# Binder replacements against a group II intron maturase domain protein

The target is a group II intron maturase-specific domain-containing protein from Actinomycetes.

Target sequence: MARDITHIDEGLDFLGWRIQRHRKRGTRQYHIYTYPSKKAVLAVQRKLKTIRRAVEPNQPLDDLLRRVNATTRGWCGYFRPGASSATFAYLNHYLWQTVWRWLRRKHRKATWKQLRHRYCGGGWWPAGEHRDLIDLEKIGTSRYRYRGANIPTPWPDKDEENRAA

Starting minibinder: MSKYDIILDFLYSTNKELRKKKDDLKAKIEEAGKDSEGDKVLKVELIDKNGNIFIKIPIDMGFFEE

Co-folded model of the target and the binder:
Amino acid sequence: MARDITHIDEGLDFLGWRIQRHRKRGTRQYHIYTYPSKKAVLAVQRKLKTIRRAVEPNQPLDDLLRRVNATTRGWCGYFRPGASSATFAYLNHYLWQTVWRWLRRKHRKATWKQLRHRYCGGGWWPAGEHRDLIDLEKIGTSRYRYRGANIPTPWPDKDEENRAA
Amino acid sequence: MSKYDIILDFLYSTNKELRKKKDDLKAKIEEAGKDSEGDKVLKVELIDKNGNIFIKIPIDMGFFEE
């Protein structure tokens, strides 16, 4: 990189944060938004995947939830002041899919209806004997719940999915 | 009930921001290849009345198979 200082309109990443000037949707006003970088989101996703693969399926769900919740709580504690509701919603679904994939391995012959009944009590959010899966929708953000559609979401696109090839 | 109806029920049940906007969003669901573990992925886009994508979620198609 030829220079270390980036103009704020170009955006920058610092300590896991993305700092970027964006037009506030529906106005002519520009605001500086600070939110988790794509790299920071991918990193927590990778940690969660590693945990899912490390916890053996013959262990109780609580063992998985203990580790998943701890990792997620640490990440959200750091990023909560600037995380958008869209980022938390995305991670919430990733958390669910992580746990659900593990549950399918633990109960290979179970249908989704049986897993839902057994672990979710008729809802969709898994709970073990001693704890529930962390729910980022209940934690929320400290100041801003949603920053509009103009802020990039961390959802993968086609090019990122092609890495598995 | 279709598998797409189950997926939408899941999304709206687990996300209060989406529930609040449910009547203003249209869903577009299409196959989006496979994830890094080989599982077939559906791309779910919720689109507002102006055509803007509100949220885009990849969902493993096998999660809701019988």

Every structure and outcome here is computed, with each effect judged from a predicted interface score and nothing measured in a laboratory.

## The binder's strands, helices and acidic loop

What does I59->P do in the binder's third strand?

Prediction: The replacement is predicted to be deleterious. I59 only grazes target Q97, yet the mutant cannot be placed on the target with confidence. Proline lacks an amide hydrogen and restricts the backbone, so it may distort a strand whose other residues make contacts. The starting design remains the incumbent.

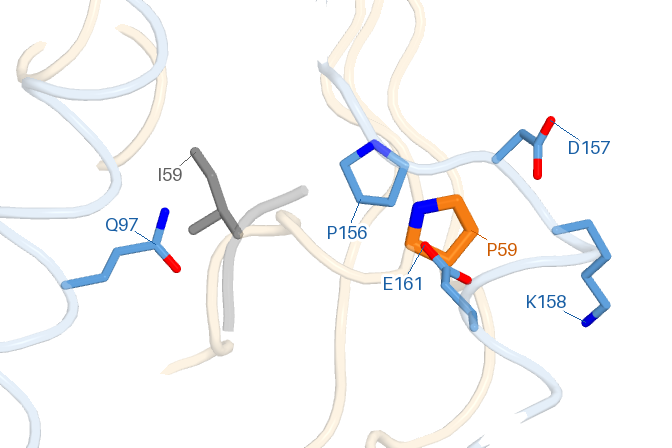
I59->P overlaid on the earlier pose near target Q97 and P156, with the old side chain gray, the new one orange and target residues blue. Dashes in these pictures mark polar contacts in a single prediction; the text follows the consensus of the predictions, so the two can differ.

How does the binder respond to S13->F in helix 1 together with K16->E in helix 2?

Prediction: Predicted affinity decreases, and both are dropped. Binder S13 and K16 sit at the fringes of target W124 and E137, respectively, and the mutant has no reliable pose. Added bulk or reversed charge could be responsible, but this pair cannot separate them.

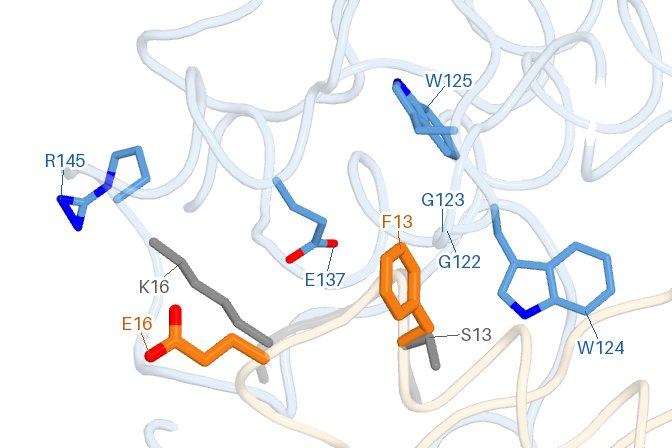
S13->F and K16->E with target W124, W125 and E137.

What happens when E37->D shortens an acidic side chain in a binder loop?

Prediction: Predicted binding is stronger, and the mutant becomes the incumbent. E37 lies against target K49 and forms salt bridges with target R52 and R53, whereas D37 pairs with target R101. The charge still suits this basic patch, and the shorter reach may position it better.

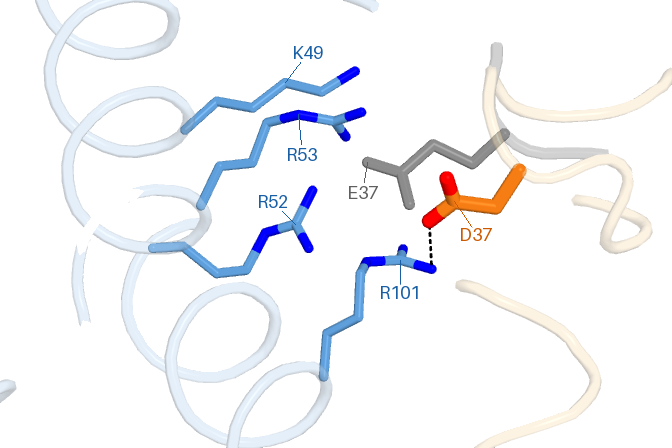
E37->D among target K49, R52, R53 and R101.

What follows from L18->F in helix 2 combined with F54->T in strand 3?

Prediction: The mutant is inferior by the score and is set aside. The original residues only brush target H93 and R25, and neither new one holds a contact. Binder D9 and R19 gain salt bridges to target R116 and E137, but binder L11 and T14 stop packing on target H93 and W124. Altered packing within the binder may be moving helix 1.

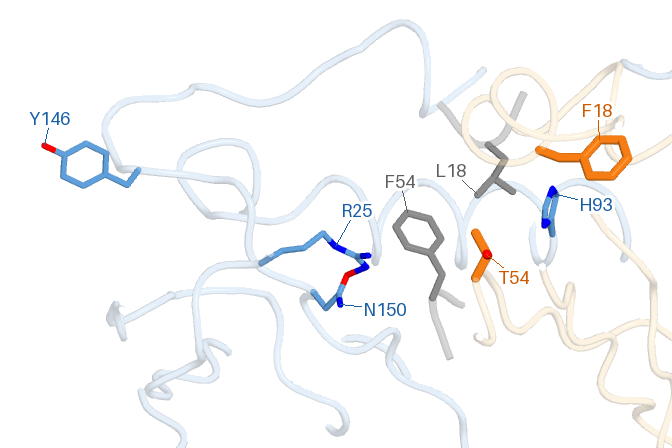
L18->F and F54->T with target R25, H93, Y146 and N150.

How does the loop fare with D37->L?

Prediction: Predicted affinity is far lower, so D37 stays. The salt bridge to target R101 becomes impossible, and no dependable pose emerges. Leucine is similar in shape but uncharged, which suggests that this arginine-rich patch needs an acid.

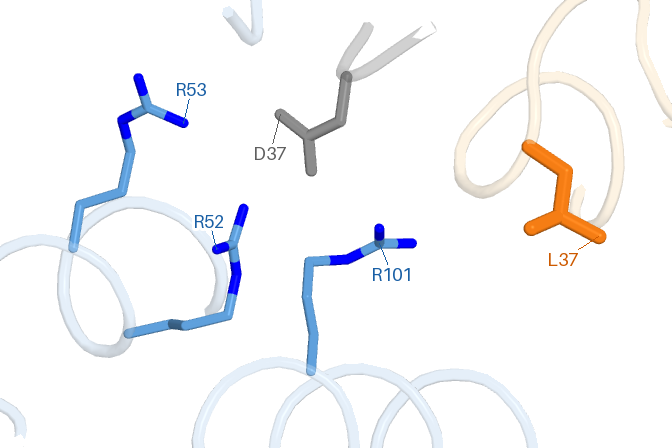
D37->L overlaid on the earlier pose beside target R52, R53 and R101.

What does K16->E do alone?

Prediction: It is predicted to be deleterious and is not kept. Where lysine barely reaches target E137, the new residue makes a backbone hydrogen bond but also brings like charges together. Binder F10 and L11 lose their packing on target H93. Repulsion plausibly outweighs the new bond, and may also have contributed when S13->F was present.

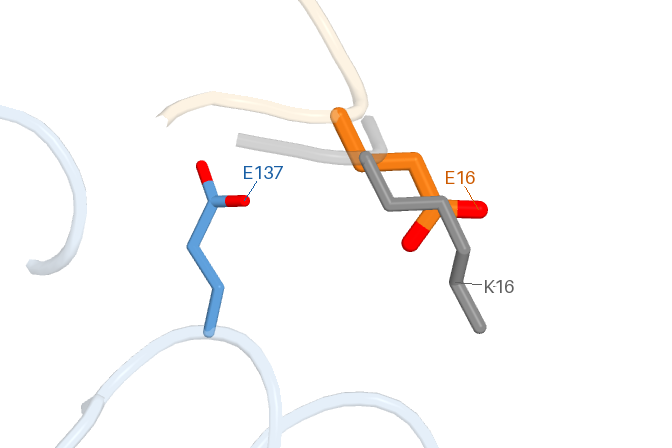
K16->E beside target E137.

What comes of swapping isomers with L18->I in helix 2 and I53->L in a loop?

Prediction: Predicted affinity decreases, leaving the incumbent unchanged. Marginal contacts with target H93 and N150 give way to no steady contact at either position. Binder F63 gains a backbone hydrogen bond to target W100, while binder D37 loses its salt bridge to target R101. The effect seems indirect and cannot be assigned to either replacement.

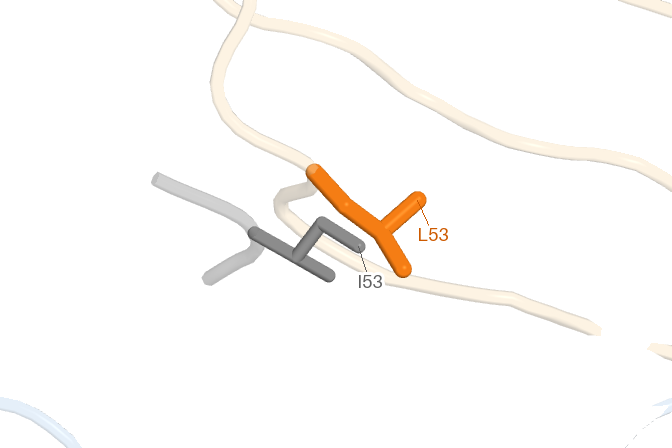
I53->L, with no target residue close enough to be drawn.

## The C-terminal loop, strand 3 and helix 2

What is the effect of F63->D in the binder's C-terminal loop?

Prediction: Predicted binding is much weaker, and F63 is retained. Its ring packs across target W96, Q97, W100, R101 and R104. Aspartate still touches both tryptophans, with a backbone hydrogen bond to W100 and a salt bridge to R104, but loses the other packing. Charge pairing apparently cannot substitute for broad nonpolar coverage here.

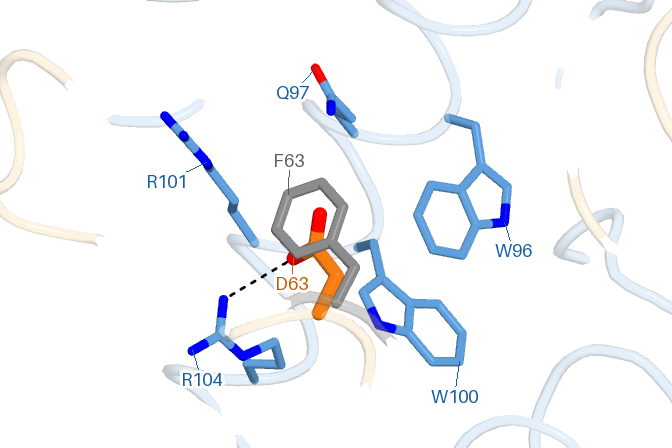
F63->D against target W96, Q97, W100, R101 and R104.

What happens when two acids are exchanged, through E17->F in helix 2 and D60->V in strand 3?

Prediction: The pair is predicted to be highly beneficial, and both enter the incumbent. E17 hardly touches target E137, while F17 makes a backbone hydrogen bond to it and packs on target S85 and A86. V60 keeps the backbone hydrogen bond to target Q97 but gives up a salt bridge to target R101, against which binder D37 now packs. The ring may add useful surface, and valine suits a strand, but their shares cannot be separated here.

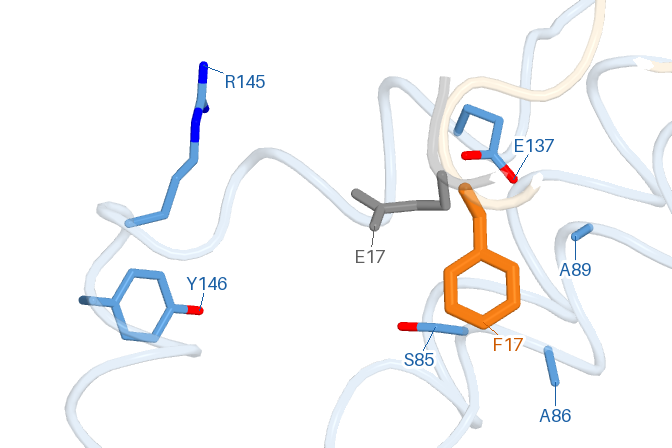
E17->F near target S85, A86, A89 and E137.

How does I55->K play out in strand 3?

Prediction: Predicted affinity falls sharply, so the replacement is discarded. I55 packs on target Y90, whereas K55 lies against target W155 in a shifted pose. Binder P58 and I59 pick up contacts with target H93, and binder N15 leaves target A89. A flexible, charged side chain is probably a poor partner for the Y90 surface.

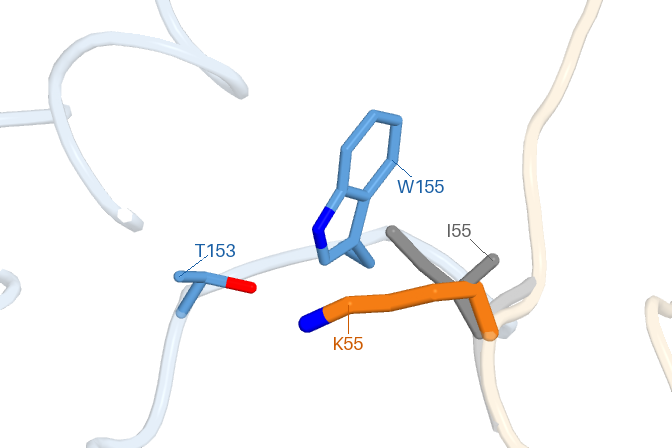
I55->K near target T153 and W155, with the old binder overlaid on the new pose.

What about an aliphatic side chain in the C-terminal loop, F63->I?

Prediction: The mutant is far inferior by the score, and F63 stays. Isoleucine keeps the packing on target Q97, W100 and R101 and adds target W96, but loses target R104. Binder E65 gains a backbone hydrogen bond to R104, and binder V60 takes over from D37 in packing on R101. Hydrophobicity alone seems insufficient, perhaps because a flat ring fits better against tryptophan and arginine.

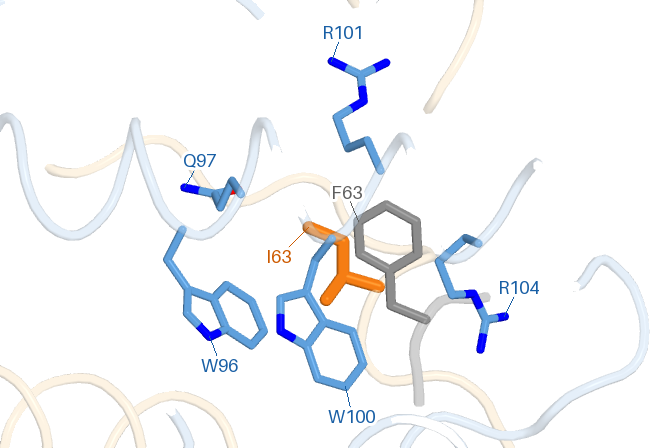
F63->I against target W96, Q97, W100, R101 and R104.

What results from trimming strand 3 with I57->A?

Prediction: Predicted affinity is lower, and I57 is kept. Both side chains pack on target H93, but binder N15, K16 and F17 lose contacts with target A89, E137 and S85, respectively. The bulk of isoleucine may help hold that neighboring segment in place.

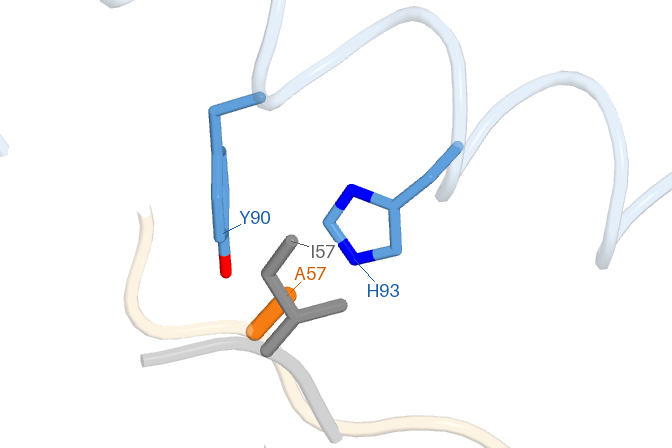
I57->A beside target Y90 and H93.

What does E66->I do at the binder's C-terminus?

Prediction: It is predicted to be neutral, and the incumbent stands. E66 hydrogen-bonds to target W112, while isoleucine finds no lasting partner. Binder F64 also loses its backbone bond to W112, and binder K16 its packing on target E137. New contacts from binder N15 to target H93 and binder D37 to target K49 may compensate.

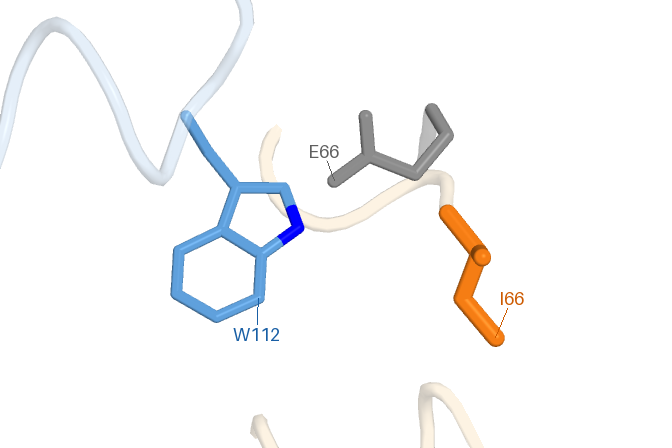
E66->I near target W112, with the old binder overlaid on the new pose.

How does the same loop respond to F64->L?

Prediction: Predicted affinity decreases greatly, so F64 remains. It packs on target W96 and W124 and makes a backbone hydrogen bond to target W112, whereas leucine merely packs on W112. Binder F63 also loses target Q97 and R101. The ring probably spans the tryptophans and steadies its neighbor in a way leucine cannot.

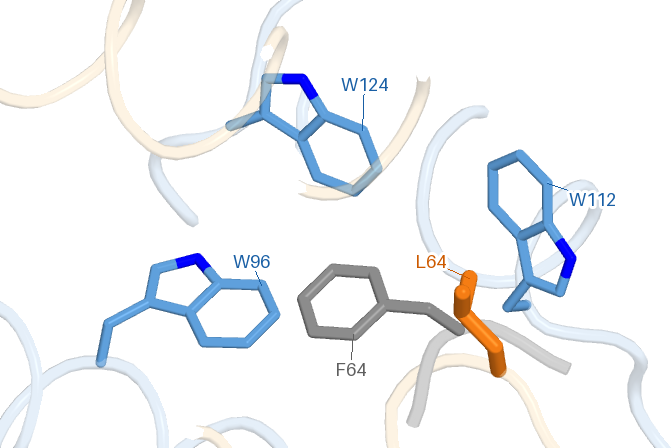
F64->L among target W96, W112 and W124.

## Along the target helix bearing Y90, H93 and W100

What happens with I55->Y in the binder's third strand?

Prediction: Predicted affinity increases, making this mutant the incumbent. Tyrosine preserves the packing on target Y90 and adds both packing and a hydrogen bond with target H93. Binder I57 now reaches Y90 too, and binder N15 moves from target A89 to H93. Unlike lysine, a ring bearing a hydroxyl appears to suit this aromatic, partly polar surface.

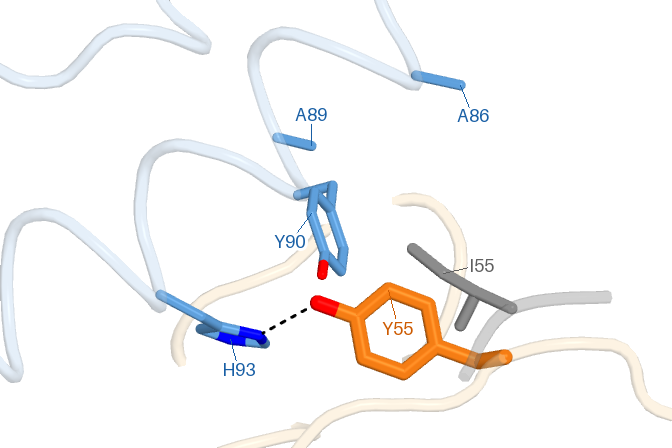
I55->Y with target A86, A89, Y90 and H93.

What does restoring glutamate with F17->E do?

Prediction: Predicted binding is about the same, and F17 is left in place. Packing on target S85, A86 and A89 gives way to a salt bridge with target R147, while binder Y55 gains contacts with A89. The ring is therefore dispensable in this background. That hints that D60->V drove the earlier gain, although Y55 has arrived since and V60 is never tested alone.

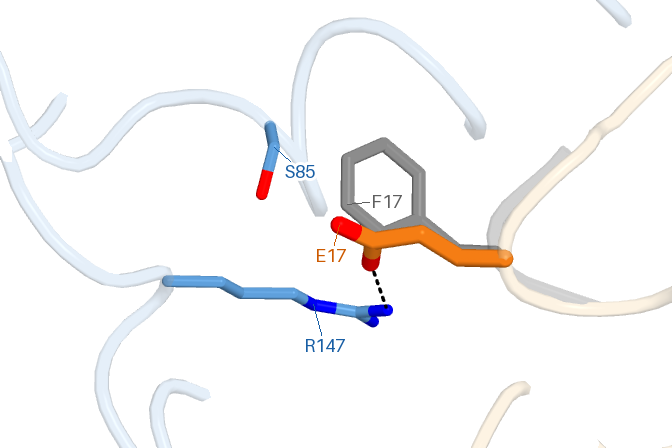
F17->E near target S85 and R147, with the old binder overlaid on the new pose.

What follows from L11->Q in helix 1 together with L18->K in helix 2?

Prediction: The pair is predicted to be strongly deleterious, and neither is adopted. L11 packs on target H93 and makes a backbone hydrogen bond to it, while L18 only skims it. The mutant's placement is uncertain. Polar side chains could disrupt that contact or the binder's own packing, and either replacement might be responsible.

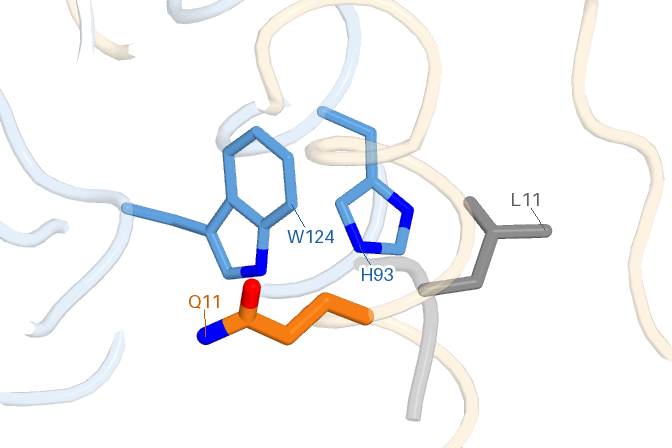
L11->Q overlaid on the earlier pose near target H93 and W124.

What is the effect of adding a hydroxyl with F63->Y?

Prediction: Predicted affinity is lower, so phenylalanine stays. Tyrosine keeps the packing on target Q97, W100, R101 and R104, adds target W96 and hydrogen-bonds to the backbone of Q97. However, binder V60 loses its own backbone bond to Q97. The ring may explain why the loss is smaller than with aspartate or isoleucine, while the hydroxyl may displace an existing interaction.

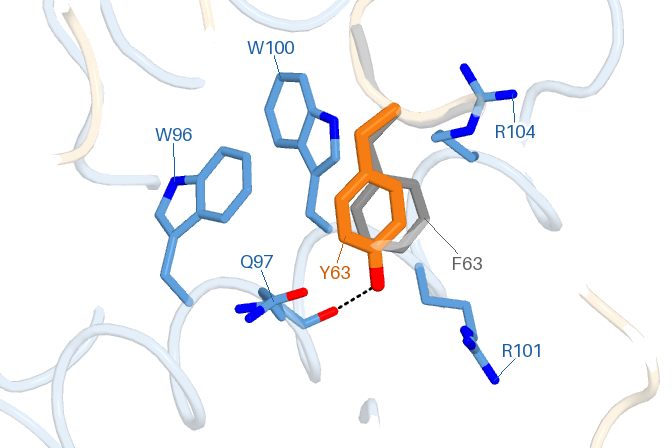
F63->Y against target W96, Q97, W100, R101 and R104, with the old binder overlaid on the new pose.

## What this target wants from a binder

The best design carries E17->F, E37->D, I55->Y and D60->V. It is far superior to the start by the score, and its interface is predicted with confidence.

Final minibinder: MSKYDIILDFLYSTNKFLRKKKDDLKAKIEEAGKDSDGDKVLKVELIDKNGNIFYKIPIVMGFFEE

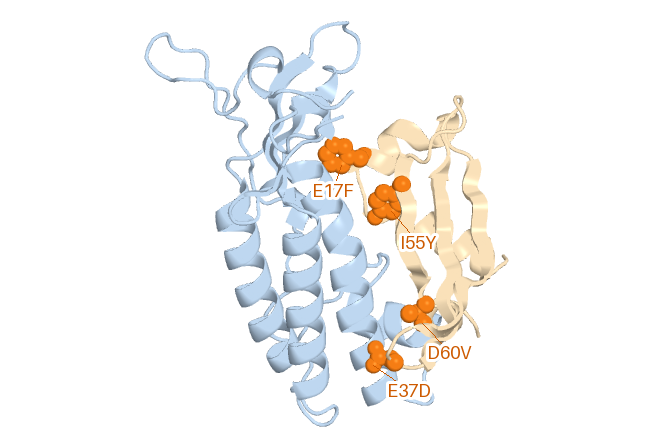
The final complex, with the target pale blue, the binder pale orange and side chains that differ from the start as orange spheres.

The predictions favor phenylalanine at binder positions 63 and 64, covering target W96, W100, W124 and the adjacent arginines. Around target Y90 and H93, they favor tyrosine at binder 55 and isoleucine over alanine at 57. The basic patch of target R52, R53 and R101 calls for an acid at binder 37, preferably aspartate.

Binder I6, F10, L11 and T14 also pack against target histidine and tryptophans, though none is tested alone. Valine at binder 60 is favored tentatively, while positions 17 and 66 tolerate the alternatives tried.

The predictions argue against proline at binder 59, lysine at 55, leucine at 37 and an acid at 16, beside target E137. They also favor leaving binder L18 alone, although it is only changed in pairs. Above all, they discourage giving up either C-terminal phenylalanine, even for a new salt bridge or hydrogen bond.